Reading a nanobody interface through its replacements

The target is acyl-ACP--UDP-N-acetylglucosamine O-acyltransferase: MPTIHPSAIVSPEAELAEDVSVGPFSVIEGPVKIAAGVKIGGHAWISGRTSIGEGCNIGWGAIIGADPQDLSFDPSCTSGVVIGPRNTLREYVTVHRGSKSGHDTVMGEGNFLMTGAHLAHDVKLGDGNILANNVLLAGHVTVGNKAFLGGAVGVHQFVRIGDLAMVQGLTAVSQDMPPYCMAYGINTVAGLNSVGLKRAGFSIEERTAIKRAYQLLFKSGKRREDALEEAAQTEWPTVAMKLIEAIKSPSKKGVMSP

The starting nanobody is: QVQLVETGGGLVQAGGSLRLSCVASGGTSSIITTGWFRQAPGKERDFVAGIEWVGGSTYYQDSVKGRFTISRDNAKNTVYLQMNSLKPEDTAVYYCKADAIDDDGVYSFGEVWGRGTLVTVSS

Predicted complex (target, then binder):
């Protein structure tokens, strides 16, 4: 049987696994599905077509499944939120549902979202990411895997954040963030996330190849088009090709530079 | 790269049935959700049915609830849409969509769409 504090309100439409816990003054409304081992703090609000994977920790005051903040949003749409297993959402984290029927805000597994982090409508957050306090992801932002976003980082709509990106606190991000890189300030690439690459288990050969691609694309002094032309004349290991392709591929927002 | 291919469309009389298939292939991706959408001539693409890849939760647009069933076969990386009691209003191109994490992709997470399969329901 789930352990539900007497002051919590849980809709009969909700499906809670037997070892779920729900803290005081929390509200679970609508067809919410909560898997095994999930712990929900007090004063949380979880609503709508929302699913939460096993082993998640949902902090006090978290709000999951609320409507997009767009004034033109049609509340009759059947969008939802999908949260994978083993995520930690600290106090006052907000995750808003998708903006159109059949479109969801989606989070993979093993992410750590600190107090006040926000996922707007249609955000796609992969695996193993850390979002520090008050990180704000606007609508349709995508984040790959194992990224670190420092406190109060703001990410504009439609921006894509690559794997193993490390964004310094208070950075404004309105352009795509390439994988493996560090950024600060306003859309400014500052270097490679060398510590993160090593921790993620990239070999010395892989890290060396990524460094060579980084140096060509960002440190050579060449125009982007010229650096890409030179890159095309070299054979690269797969991991380094991801960085080159991030710069080469079409981008709604453009790609950060030094 | 994850790719989606739909099959099973065709011409059917009202009251009939069709089964659509969406086969996912490519990469080392994790597919988190899959859904079917449809687009009638001159209309916007509308949601039809969705299924979570893990857990198997299903959800449907009200207009198809009770008539359409979404299901999956994880061994074949395939999602099905069984469409029963078809009406002329169901005529559309049907698209498969997935939310996928593709470790081989340049940006690892995104939406992927198939090219669509035409369903025509005659009166």
């Amino acid at each position: 049987m789930p352990t539900i504090h007497p002051s919590a309100i849980v809709s009969p439409e909700a499906e809670l696994a037997e070892d779920v816990s729900v803290g005081p003054f929390s509200v679970i409304e609508g067809p919410v599905k909560i898997a095994a081992g999930v712990k929900i703090g007090g004063h949380a609000w979880i609503s709508g077509r929302t699913s939460i994977g096993e082993g998640c920790n949902i902090g006090w005051g978290a709000i999951i499944g609320a409507d997009p903040q767009d004034l033109s949003f049609d509340p009759s749409c059947t969008s939802g939120v999908v949260i994978g297993p083993r995520n930690t959402l600290r106090e006052y984290v907000t995750v808003h549902r998708g903006s159109k029927s059949g479109h969801d805000t989606v989070m993979g597994e093993g992410n750590f979202l600190m107090t006040g982090a926000h996922l707007a409508h249609d955000v796609k957050l992969g695996d193993g990411n850390i979002l520090a306090n008050n990180v704000l992801l606007a609508g349709h932002v995508t984040v790959g895997n194992k990224a670190f976003l420092g406190g109060a980082v703001g990410v504009h709509q439609f921006v894509r954040i690559g794997d193993l990106a490390m964004v310094q606190g208070l950075t404004a991000v309105s352009q795509d963030m390439p994988p493996y890189c560090m950024a600060y300030g306003i859309n400014t690439v500052a270097g490679l996330n060398s510590v993160g690459l090593k921790r993620a288990g990239f070999s010395i050969e892989e890290r060396t190849a990524i460094k060579r691609a980084y140096q060509l694309l960002f440190k050579s002094g060449k125009r982007r088009e010229d650096a890409l032309e030179e890159a095309a004349q070299t054979e690269w290991p797969t991991v380094a090709m991801k960085l080159i392709e991030a710069i080469k591929s079409p981008s709604k927002k453009g790609v950060m530079s030094p | 790269q994850v790719q989606l291919v739909e099959t099973g469309g065709g011409l059917v009389q009202a009251g009939g049935s069709l089964r659509l298939s969406c086969v996912a292939s490519g990469g080392t991706s994790s597919i988190i959700t899959t859904g079917w959408f449809r687009q009638a001539p001159g209309k916007e693409r509308d949601f039809v049915a969705g299924i979570e890849w893990v857990g198997g939760s299903t959800y449907y647009q009200d207009s198809v609830k009770g008539r359409f069933t979404i299901s999956r076969d994880n061994a074949k990386n395939t999602v099905y849409l069984q469409m029963n009691s078809l009406k002329p209003e169901d005529t559309a191109v049907y698209y498969c969509k997935a939310d996928a994490i593709d470790d081989d992709g340049v940006y690892s997470f995104g939406e992927v769409w198939g090219r669509g399969t035409l369903v025509t329901v005659s009166s």

The site spans target strands carrying Ser51, Val82 and Val106, several loops, and a helix carrying Lys242, Glu245 and Ala246. The binder meets it with all three CDRs and some framework residues. Numbering runs sequentially along each chain, not by an antibody scheme. Every structure and every change in binding here is computed, not measured. Each round modifies the best design so far, called the template.

Round 1 is Val106Arg+Phe109Tyr, both in CDR3. Binder Val106 rests on target Glu245 and Ala246, while Phe109 lies against target Val106, Lys124, Leu125 and Gly126. Relative to the template, the pair makes a much poorer predicted binder. Arg106 only grazes target Asp163, Lys242 and Glu245, and Tyr109 holds no steady contact. Lost packing is a likely cause, though this round cannot apportion blame.

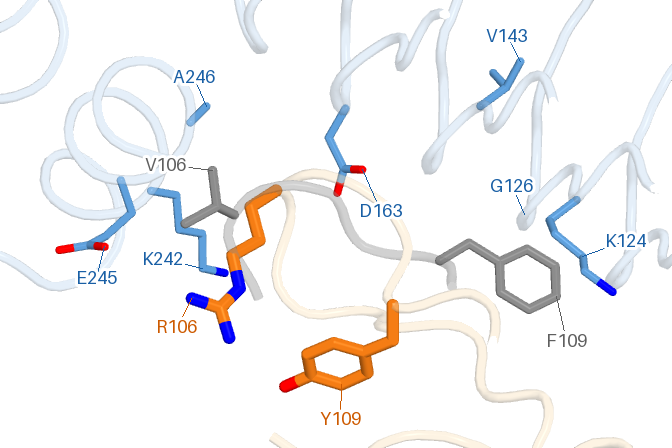
Val106Arg+Phe109Tyr near target Lys124, Gly126, Glu245 and Ala246, with old side chains gray, new ones orange and target residues blue. Throughout, dashed lines are the polar contacts of just the one model drawn; the text counts only contacts that most of the models share.

Round 2 tests Phe109Tyr alone, adding a hydroxyl to the ring that lies on target Val106 and Lys124 to Gly126. Taken on its own, it appears to disfavor predicted binding strongly. Tyr109 keeps only target Lys124. A hydroxyl needs room and a polar partner, and this patch may supply neither.

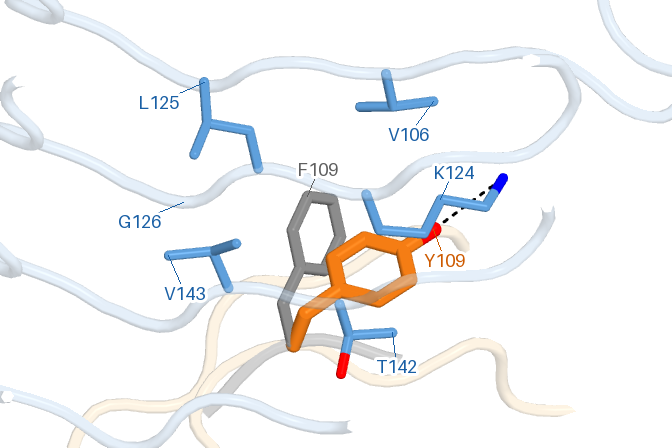
Phe109Tyr beside target Val106, Lys124, Leu125 and Gly126.

Round 3 is Tyr59Ile in CDR2, where the tyrosine packs against target Arg49 and hydrogen bonds to it. In this variant, interaction is expected to be heavily disfavored. Ile59 touches target Arg49 and Thr78 but makes no hydrogen bond. A branched aliphatic group probably partners arginine less well than a flat aromatic ring.

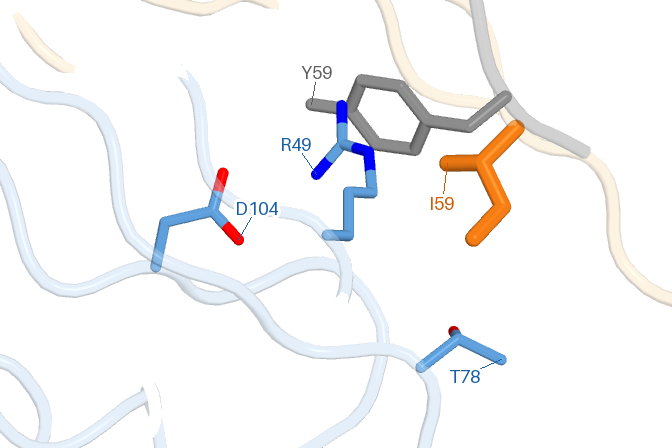
Tyr59Ile beside target Arg49 and Thr78.

Round 4 is Ile32Glu in CDR1, where the isoleucine sits on target Val82 and Val106. Modeling suggests that the binder loses much of its affinity. No reliable pose emerges, so new contacts cannot be read. Placing a carboxylate against two valines plausibly costs hydration without compensation.

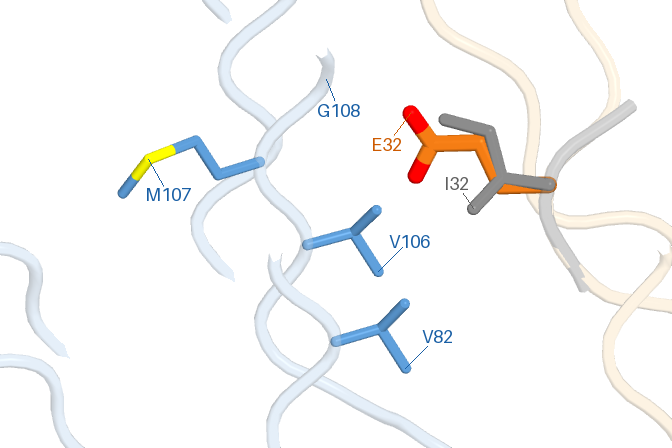
Ile32Glu, overlaid on the template's pose, near target Val82 and Val106.

Round 5 is Tyr107Phe+Phe109Trp. In CDR3, Tyr107 lies on target Arg160, Ile161, Gly162 and Ala246, and Phe109 on the patch around target Lys124. The pair weakens predicted binding. Phe107 preserves the tyrosine's packing, whereas Trp109 keeps target Val106 and Lys124 but trades Leu125 and Gly126 for Thr142. The larger ring may fit less well, although neither replacement is isolated.

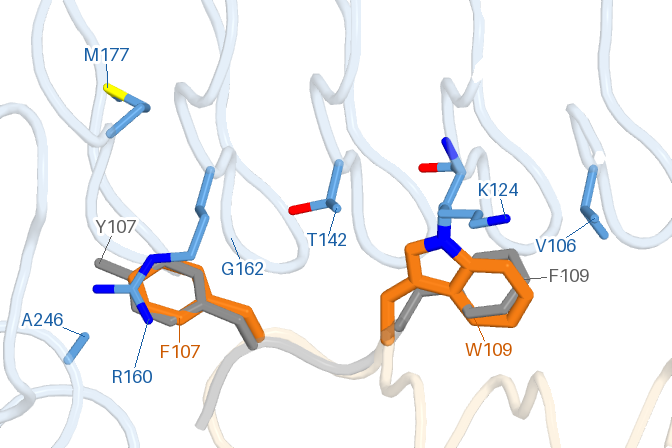
Tyr107Phe+Phe109Trp among target Val106, Lys124, Thr142, Arg160 and Ala246.

Round 6 is Tyr107Glu, at the ring covering target Arg160 to Gly162 and Ala246. It is predicted to render the binder far less potent than the template. Its placement on the target becomes uncertain. Despite the nearby arginine, a negative charge seems no substitute for broad aromatic packing.

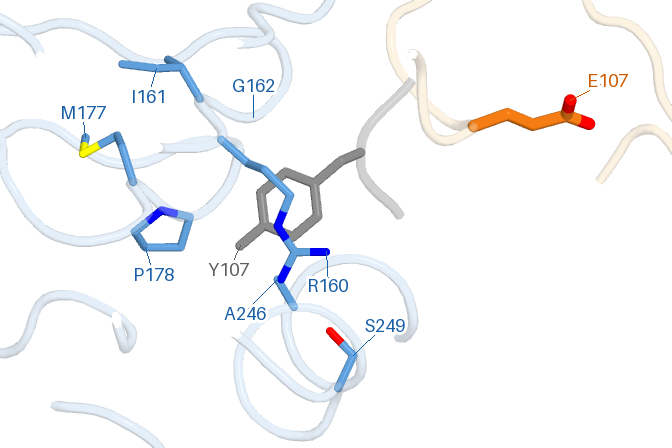
Tyr107Glu, overlaid on the template's pose, near target Arg160, Ile161, Gly162 and Ala246.

Round 7 is Val106Tyr+Phe109Tyr, changing the binder's contacts with the target helix and the Lys124 patch. Against the template, the pair makes a poorer predicted binder. Tyr106 spreads over target Lys242, Glu245, Ala246 and Ser249, and Tyr109 touches target Val106, Lys124 and Gly126. The loss is smaller than with Phe109Tyr alone, so extra helix packing may partly compensate.

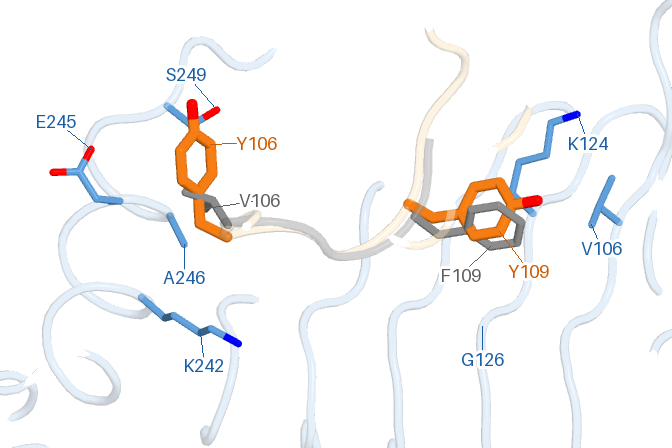
Val106Tyr+Phe109Tyr among target Val106, Lys124, Lys242, Glu245, Ala246 and Ser249.

Round 8 is Ser57Asp in CDR2, where the serine nestles against target Lys33. By itself, it appears to disfavor modeled binding sharply. There is no trustworthy pose, and thus no evidence of a salt bridge to the lysine. The spot may be too tight for aspartate.

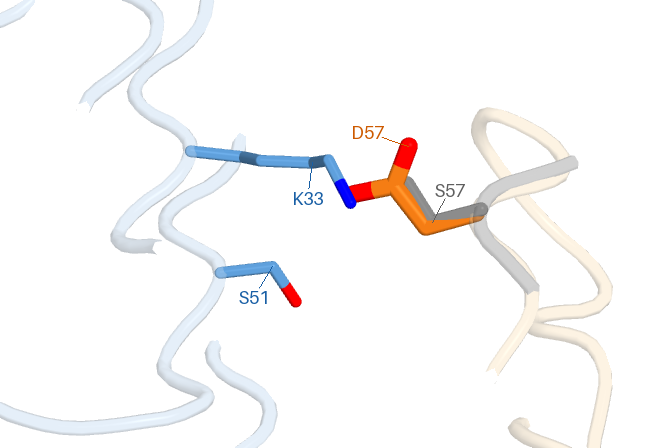
Ser57Asp, overlaid on the template's pose, near target Lys33 and Ser51.

Round 9 is Ser57Gln, putting a longer, neutral side chain at that contact with target Lys33. With this variant, interaction is predicted to be strongly disfavored. The pose is again unresolved. Since charged and neutral replacements both suffer, size is the likelier shared problem.

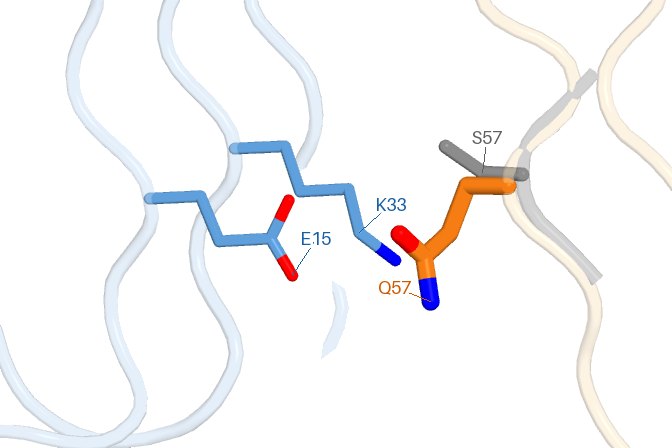
Ser57Gln, overlaid on the template's pose, near target Glu15 and Lys33.

Round 10 is Gly105Glu+Glu111Thr in CDR3. Gly105 just brushes target Lys242, and Glu111 hydrogen bonds to target His103. Modeling suggests a large loss of affinity. The complex cannot be placed with confidence. Losing glycine's flexibility or glutamate's reach could each be responsible.

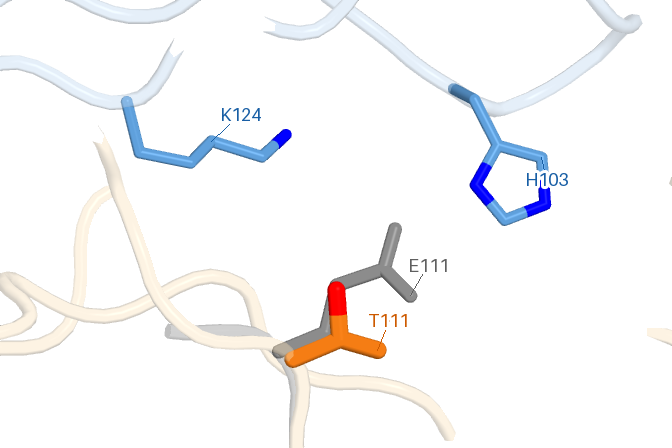
Glu111Thr, overlaid on the template's pose, near target His103 and Lys124.

Round 11 is Lys97Ser, at the base of CDR3, where the lysine hydrogen bonds to the backbone of target Gly102. The replacement greatly weakens predicted binding. No dependable pose results, and serine is presumably too short to reach that backbone.

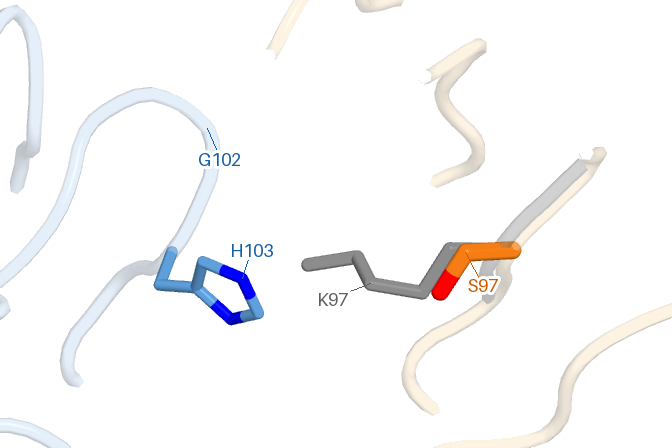
Lys97Ser, overlaid on the template's pose, near target Gly102 and His103.

Round 12 is Tyr59Arg, returning to the ring paired with target Arg49. It is expected to leave the binder much less potent. The binding arrangement is uncertain. Like isoleucine, arginine lacks the aromatic ring, and it may also repel the target's positive charge.

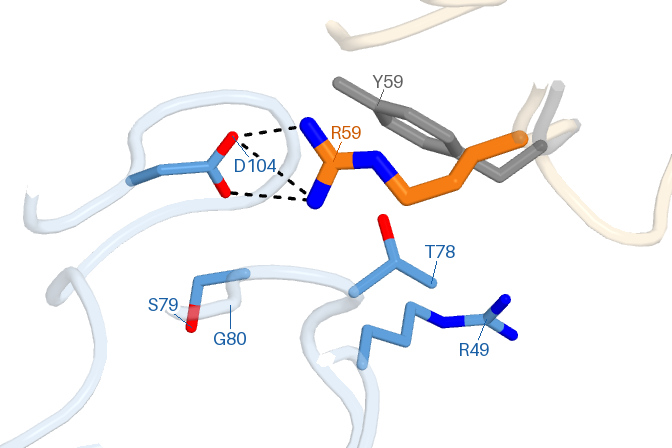
Tyr59Arg near target Arg49, Thr78 and Asp104.

Round 13 is Tyr107Gly+Glu111Leu, replacing the ring on target Arg160 to Gly162 and the hydrogen-bond partner of target His103. Compared with the template, this makes a far poorer predicted binder. No convincing pose remains. Glycine offers no side chain for packing and leucine none for hydrogen bonding, so either could explain the loss.

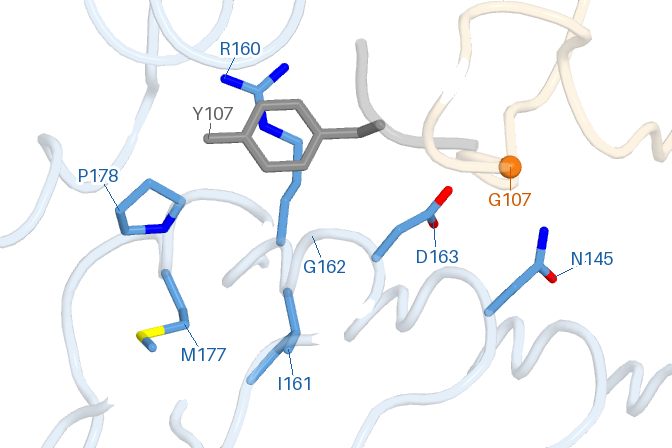
Tyr107Gly, overlaid on the template's pose, near target Arg160, Ile161 and Gly162.

Round 14 is Ser57Arg+Tyr107Phe, at the contacts with target Lys33 and the Arg160 loop. Together they appear to disfavor predicted binding severely. The model settles on no clear pose. Phe107 kept its packing in round 5, so suspicion falls on the bulky arginine, though this pair does not prove it.

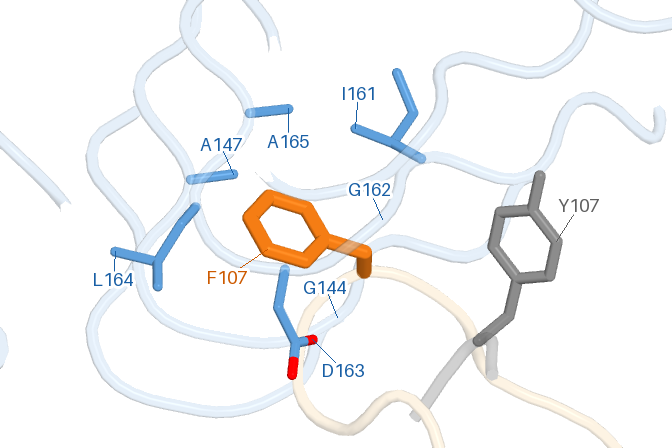
Tyr107Phe, overlaid on the template's pose, near target Ile161, Gly162 and Asp163.

Round 15 is Val54Ile+Asp104Gly. Val54 in CDR2 has no steady target contact, and binder Asp104 in CDR3 only skims target Lys242. Under this variant, interaction is predicted to be favored, and it becomes the template. Ile54 still has no steady contact and Gly104 still only skims the lysine. The contacts do not explain the gain, and neither replacement can claim it alone.

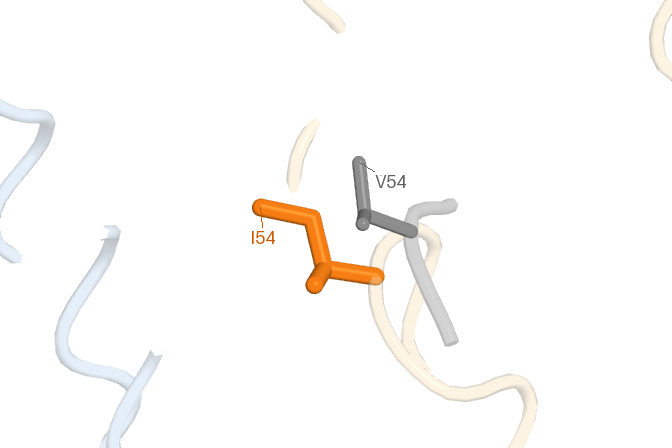
Val54Ile, with no target residue close enough to be drawn.

Round 16 adds Gly55Val in CDR2, where the glycine has no steady partner on the target. Modeling suggests that the binder gains affinity, and this replacement is carried forward too. Val55 packs against target Lys33, and neighboring Ile54 now meets target Val82 and Gly84. Binder Asp99 is no longer close to the like charge of target Asp104, while Tyr59 loses its hydrogen bond to target Arg49. The valine probably reseats CDR2, adding packing that outweighs the lost bond.

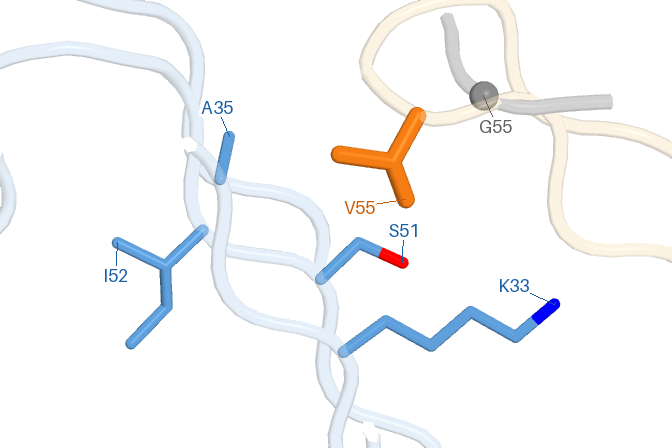
Gly55Val beside target Lys33, Ala35, Ser51 and Ile52.

Round 17 is Lys97Ser+Phe109Leu, changing the bond to target Gly102 and the ring on the Lys124 patch. The pair weakens predicted binding, so the template stands. Ser97 has no steady contact, and Leu109 keeps target Lys124 and Leu125 but loses Val106 and Gly126. Both shorter side chains may contribute, and round 11 already implicates the serine.

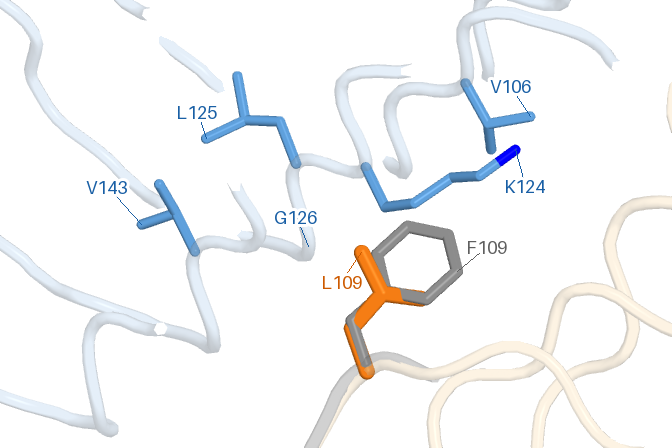
Phe109Leu beside target Val106, Lys124, Leu125 and Gly126.

The best design overall carries Val54Ile+Gly55Val+Asp104Gly and is predicted to bind far better than the start, with a confidently modeled interface: QVQLVETGGGLVQAGGSLRLSCVASGGTSSIITTGWFRQAPGKERDFVAGIEWIVGSTYYQDSVKGRFTISRDNAKNTVYLQMNSLKPEDTAVYYCKADAIDDGGVYSFGEVWGRGTLVTVSS

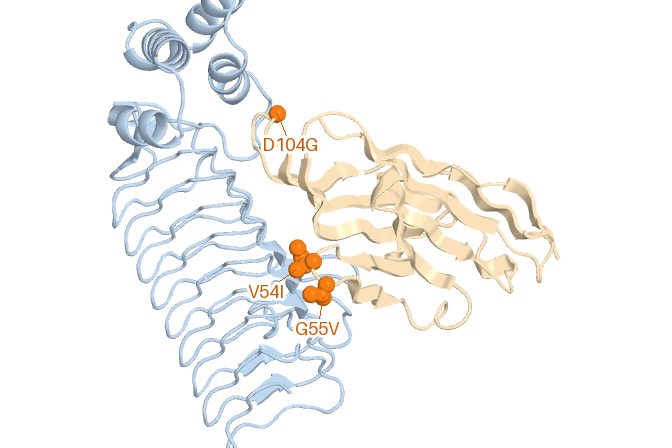
The final complex, with the target pale blue, the binder pale orange and side chains that differ from the start as orange spheres.

For this target, the predictions favor a binder with an aromatic ring at 107 on the target's Arg160 loop, phenylalanine at 109 on the Lys124 patch, tyrosine at 59 against target Arg49, and hydrophobic Ile32 on target Val106. Binder Val106 covers the helix, and framework Phe37 and Phe47 cover the target's Ser101 to His103 loop. Long Lys97 reaches the backbone of that loop, and Glu111, replaced only in pairs, bonds to its histidine. Binder Glu52, Asp99, Asp103 and Ser108 retain polar links to target Ser51, Lys124, Asn145 and Asp163, respectively, but are untested.

The modeled gains come from positions that initially touch little or nothing: branched hydrophobic residues at binder 54 and 55, accompanied by glycine at 104. The predictions argue against enlarging Ser57, shortening Lys97, adding a hydroxyl at 109, or putting charges at 32, 59 or 107, even where an opposite charge lies nearby on the target.